# Variants of a minibinder against a Streptomyces chorismate mutase domain-containing protein

The target is a chorismate mutase domain-containing protein from Streptomyces.

Target sequence: MTTPNDVLGEPPMTSGETDTTRTVPAARTRRDAGRPSPAEERQAVLSELRAELDAVDAIVLNALLIRYQCTRRIGQAKESHGIPVMQTGRVRLVLERATAFGLEHGMNPLALQDVFVTLIEDACRAEEGAVPPIETAWDRIAELTERVKSGAHIAH

Starting binder: GPSPRTLRQQRAQARQFQRLVREARRTGSPRLIKRVLIMFGFLKRLAARSKNPQVSDFAAFILRELSPSDAAWLERAKAETKRRYGPDYLYDF

Every structure and binding outcome here is computed rather than measured.

## 1. p.Arg5Asn

Q: What is the verdict on p.Arg5Asn, in the binder's first helix: a help, a hindrance or neither for binding?

A: Neither, by prediction. Neither side chain keeps a steady contact with the target, and the starting binder remains the running best.

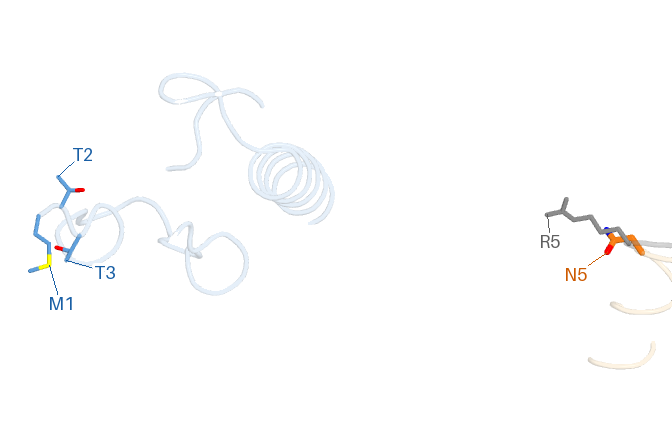
The p.Arg5Asn site, with the old side chain in gray, the new one in orange and target Met1, Thr2 and Thr3 in blue. These views use one predicted model apiece and draw its polar contacts as dashes; only those that persist from model to model count as bonds in the text.

## 2. p.Tyr91Met and p.Asp92Glu

Q: Does the variant with p.Tyr91Met and p.Asp92Glu, in the binder's tail loop, retain, exceed or fall short of the running best's binding?

A: It is predicted to retain it, and is not kept. Methionine preserves tyrosine's packing against target Met86, Ile120 and Glu121, though not Val91. Glutamate loses aspartate's backbone hydrogen bond with target Arg92 and only grazes Thr88.

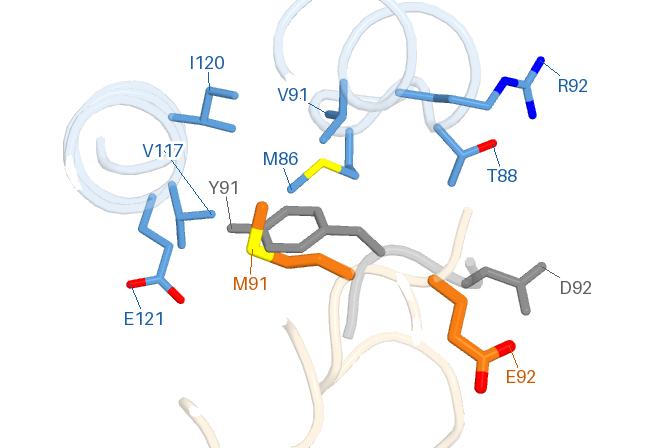
The p.Tyr91Met and p.Asp92Glu sites with target Met86, Thr88, Val91, Arg92, Ile120 and Glu121.

## 3. p.Lys34Asn and p.Tyr91Arg

Q: Do p.Lys34Asn, in the second helix, and p.Tyr91Arg raise, lower or preserve binding?

A: They lower predicted binding and are dropped. Binder Lys34 had a salt bridge with target Glu121, and Tyr91 lay on a largely hydrophobic patch. Losing the bridge or putting a charge on that patch could each hurt, but the variant cannot be placed reliably on the target, so the cause is uncertain.

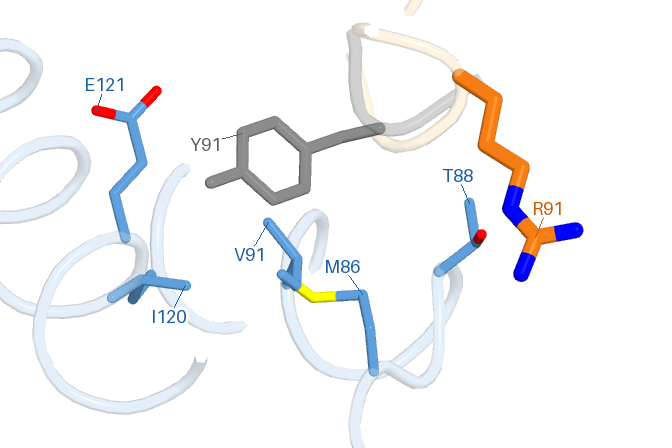
The p.Tyr91Arg site with target Met86, Val91, Ile120 and Glu121.

## 4. p.Arg5Ser

Q: Weaker or stronger: the binder with p.Arg5Ser?

A: Neither, as modelled. Serine, like arginine, makes no lasting target contact here. Arg5 stays.

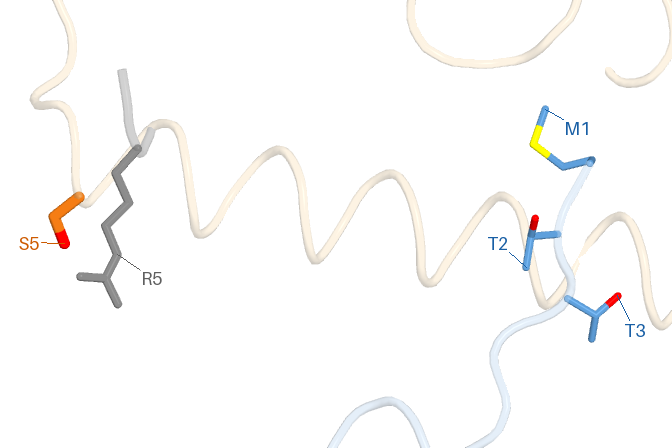
The p.Arg5Ser site with target Met1, Thr2 and Thr3.

## 5. p.Phe58Arg

Q: Does p.Phe58Arg, in the third helix, favour or disfavour binding?

A: It strongly favours predicted binding and gives a new running best. Phenylalanine rested against target Thr99, Leu103, Pro109 and Leu110. Arginine still meets Leu103 and donates hydrogen bonds to the backbone of Leu103 and Glu104, near the end of a target helix.

The binder also shifts. Its Gln9 reaches target Gly106, and its Gln13 leaves target Asn108 for Leu103 and the backbone of Gly102. The gain may come from arginine's bonds, or from removing a ring that held the binder in a poorer position.

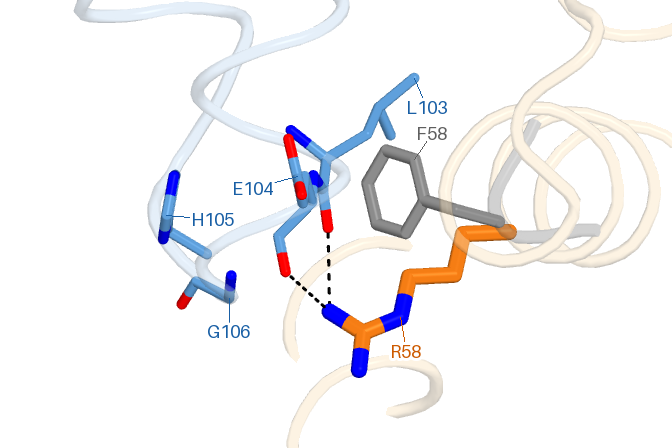
The p.Phe58Arg site with target Leu103 to Gly106, the old binder laid onto the new pose.

## 6. p.Phe42Asn

Q: Is p.Phe42Asn, in the second helix, a help, a hindrance or neither?

A: A predicted help, and it is carried forward. The ring lay against target Arg92, Leu95, Glu96 and Thr99. Asparagine keeps the last two contacts and hydrogen-bonds to target Thr99 and Gln113, suggesting that a small amide suits this partly polar surface better.

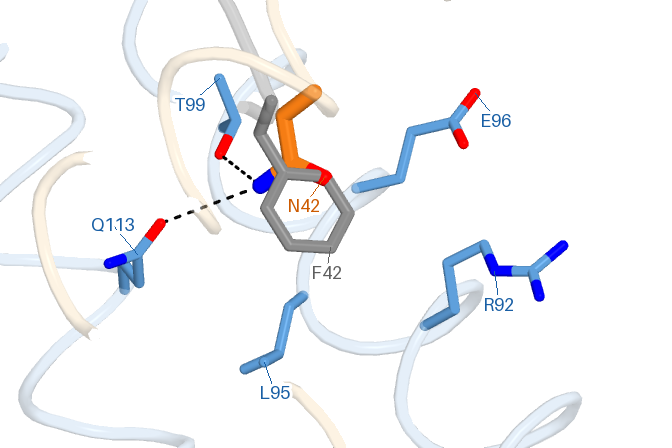
The p.Phe42Asn site with target Arg92, Leu95, Glu96, Thr99 and Gln113.

## 7. p.Gln9Asp

Q: With p.Gln9Asp in the first helix, does the variant retain, exceed or fall short of the running best's binding?

A: It retains it in the prediction. Both side chains sit against target Gly106, a contact apparently indifferent to the added charge. Gln9 stays.

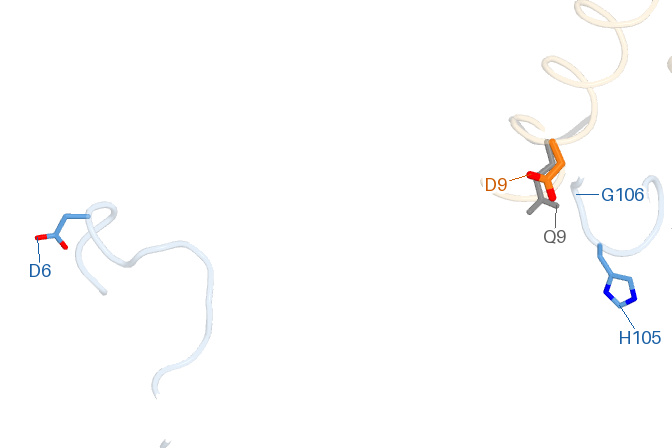
The p.Gln9Asp site with target Asp6, His105 and Gly106.

## 8. p.Gln16Tyr and p.Ala59Met

Q: Do p.Gln16Tyr and p.Ala59Met, in the first and third helices, raise, lower or preserve binding?

A: They lower predicted binding sharply and are dropped. Binder position 16 trades target Asn108 for Leu110 and Ala111. Methionine presses on target Thr99, whereas alanine only brushed Leu103.

The binder moves, gaining contacts along its second helix but losing those of its Gln9 and Gln13 with target Gly106, Gly102 and Leu103. Added bulk may pry that region away, though neither mutation can be blamed alone.

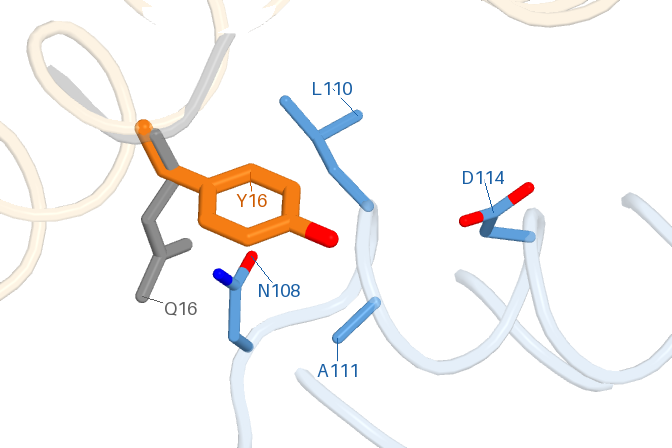
The p.Gln16Tyr site with target Asn108, Leu110, Ala111 and Asp114, the old binder laid onto the new pose.

## 9. p.Asp88Asn

Q: Weaker or stronger: the binder with p.Asp88Asn in its tail loop?

A: Neither, by computation, so Asp88 stays. Aspartate's hydrogen bond and packing with target Thr88 dwindle to a light touch, while binder Phe93 picks up target Ile120. The bond seems either dispensable or compensated.

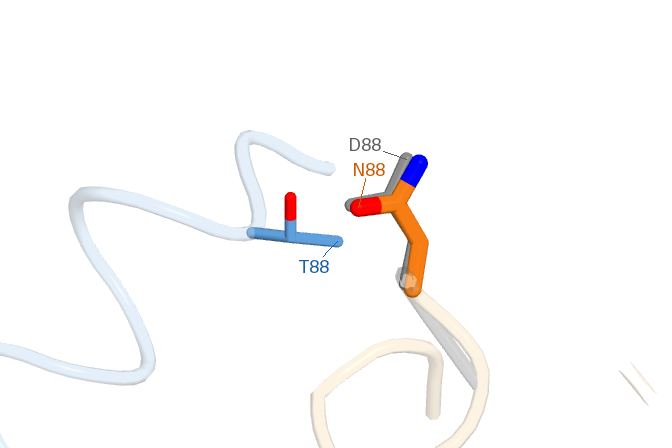
The p.Asp88Asn site with target Thr88.

## 10. p.Gln16Asn and p.Leu20Ala

Q: Do p.Gln16Asn and p.Leu20Ala, both in the first helix, favour or disfavour binding?

A: They are predicted to favour it, and both join the running best. Binder position 16 stays against target Asn108, while position 20 all but lets go of target Leu110. Binder Arg35 now lies on Leu110 and binder Arg31 forms a salt bridge with target Glu121, although binder Asn42 loses its bond to target Gln113. The smaller side chains may give the second helix room to settle.

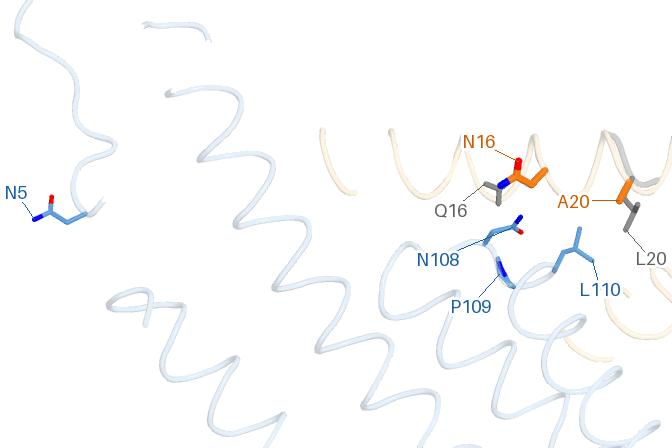
The p.Gln16Asn and p.Leu20Ala sites with target Asn108, Pro109 and Leu110.

## 11. p.Met39Leu

Q: What is the verdict on p.Met39Leu, in the second helix: a help, a hindrance or neither?

A: Neither, really, as predicted, so Met39 stays. Leucine keeps methionine's packing with target Thr99 and Leu110, loses Pro109 and meets Gln113 through a backbone hydrogen bond. Binder Arg31 loses its salt bridge and Asn42 its bond to target Thr99, yet either hydrophobic side chain appears adequate.

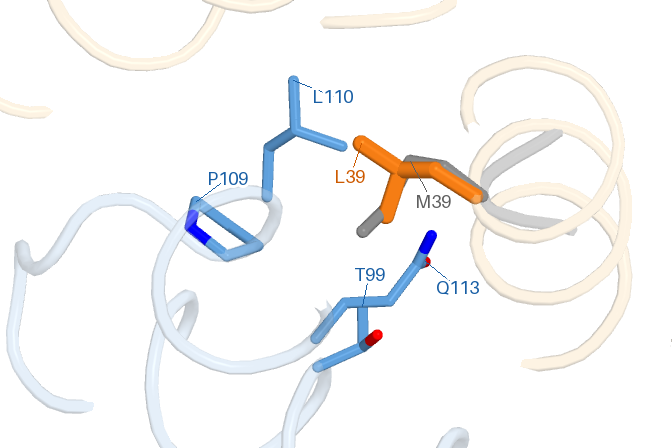
The p.Met39Leu site with target Thr99, Pro109, Leu110 and Gln113.

## 12. p.Asn16Gln and p.Ile62Val

Q: Does combining p.Asn16Gln with p.Ile62Val, in the third helix, retain, exceed or fall short of the running best's binding?

A: It is expected to retain it, and neither mutation is kept. Either amide at binder position 16 rests on target Asn108, and either residue at 62 only skims target Leu103. This hints that p.Leu20Ala mattered more in variant 10, though it is not tested alone.

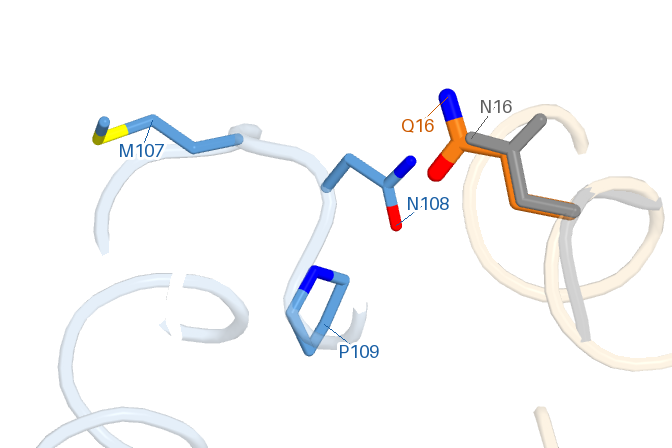
The p.Asn16Gln site with target Met107, Asn108 and Pro109.

## 13. p.Asn16Gln and p.Arg58Ser

Q: Do p.Asn16Gln and p.Arg58Ser raise, lower or preserve binding?

A: They preserve predicted binding, and the running best is unchanged. Glutamine again meets target Asn108. Serine stays against target Leu103 but lacks arginine's hydrogen bonds to the backbone. The large gain in variant 5 therefore probably owes more to losing phenylalanine than to making those bonds.

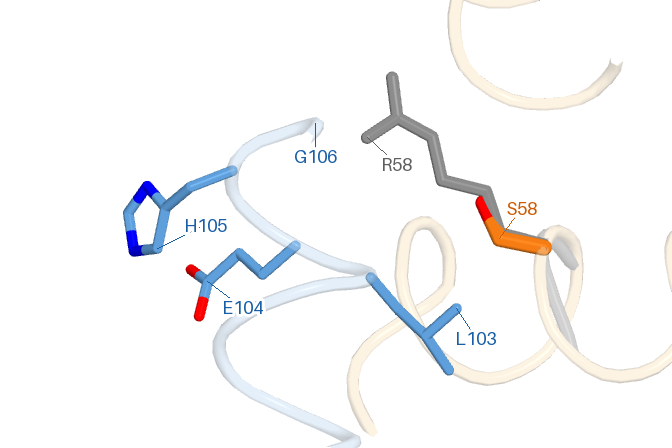
The p.Arg58Ser site with target Leu103 to Gly106.

## 14. p.Arg45Asp

Q: Weaker or stronger: the binder with p.Arg45Asp in its second helix?

A: Neither, as modelled, so Arg45 stays. Arginine forms a salt bridge with target Glu96 but lies beside the positive target Arg92. Aspartate reverses this, pairing with Arg92 while sitting near Glu96. Either charge meets both attraction and repulsion, which may explain the tie.

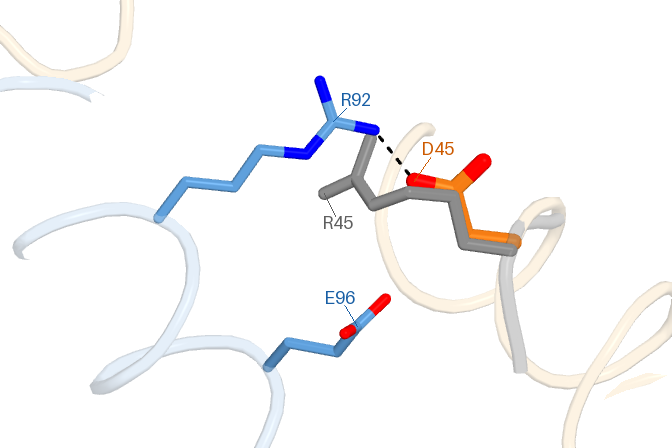
The p.Arg45Asp site with target Arg92 and Glu96.

## 15. p.Arg31Leu

Q: Does p.Arg31Leu, in the second helix, favour or disfavour binding?

A: It is predicted to do neither, and Arg31 stays. Leucine gives up the salt bridge with target Glu121 and finds no stable contact of its own. The bridge apparently adds little, as is common where water competes for the charges.

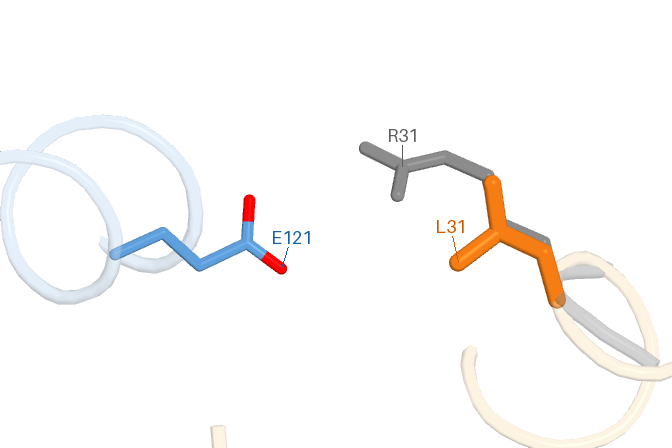
The p.Arg31Leu site with target Glu121.

## 16. p.Gln13Asp and p.Val55Phe

Q: Are p.Gln13Asp and p.Val55Phe, in the first and third helices, a help, a hindrance or neither?

A: A predicted hindrance, and the pair is dropped. Binder Gln13 hydrogen-bonded to the backbone of target Gly102 and Met107 and lay against Leu103 and Pro109. Aspartate, which is shorter and lacks a side-chain donor, scarcely reaches Leu103. At binder position 55, phenylalanine keeps target Ala100 but swaps Glu104 for Leu103. The lost bonds, the added bulk or both could be responsible.

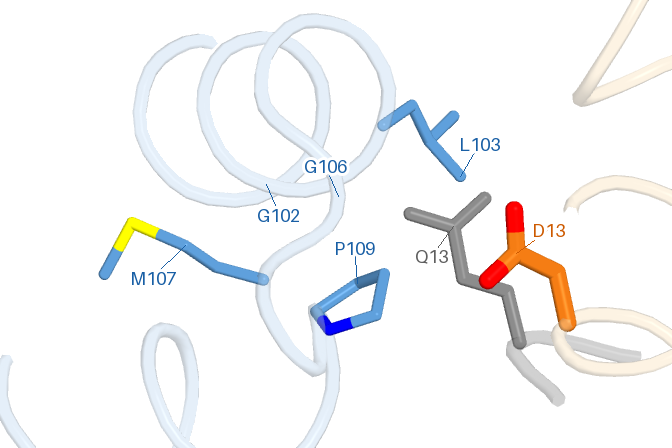
The p.Gln13Asp site with target Gly102, Leu103, Gly106, Met107 and Pro109.

## The overall best and what the target wants

Variant 10 is the overall best. It carries p.Gln16Asn, p.Leu20Ala, p.Phe42Asn and p.Phe58Arg, ranks far above the start and has a confidently predicted interface.

Final binder: GPSPRTLRQQRAQARNFQRAVREARRTGSPRLIKRVLIMFGNLKRLAARSKNPQVSDRAAFILRELSPSDAAWLERAKAETKRRYGPDYLYDF

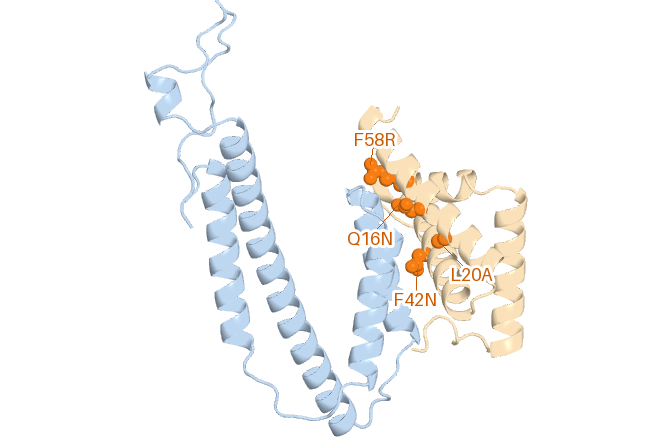
The whole final complex, with the target in pale blue, the binder in pale orange and side chains that differ from the start as orange spheres.

The predictions favour a second helix that lays hydrophobic side chains at binder positions 38, 39, 43 and 46 across target Leu95, Thr99, Leu103 and Leu110, with methionine or leucine at 39. In their midst, position 42 does better with asparagine than with phenylalanine. In the tail, binder Tyr91 and Phe93 cover target Val91 and Leu95.

Around target Gly102 to Leu110, the predictions favour a polar residue, arginine or serine, at binder position 58, and an amide at 16 together with alanine at 20. The best design also keeps Gln13, which bonds to the target backbone, and a compact Val55. The salt bridge at binder position 31 and the sign of the charge at 45 seem to matter little.

The predictions argue against phenylalanine at binder positions 42 and 58. They also disfavour three combinations, each tested only as a pair: Tyr16 with Met59 (strongly), Asp13 with Phe55, and Asn34 with Arg91.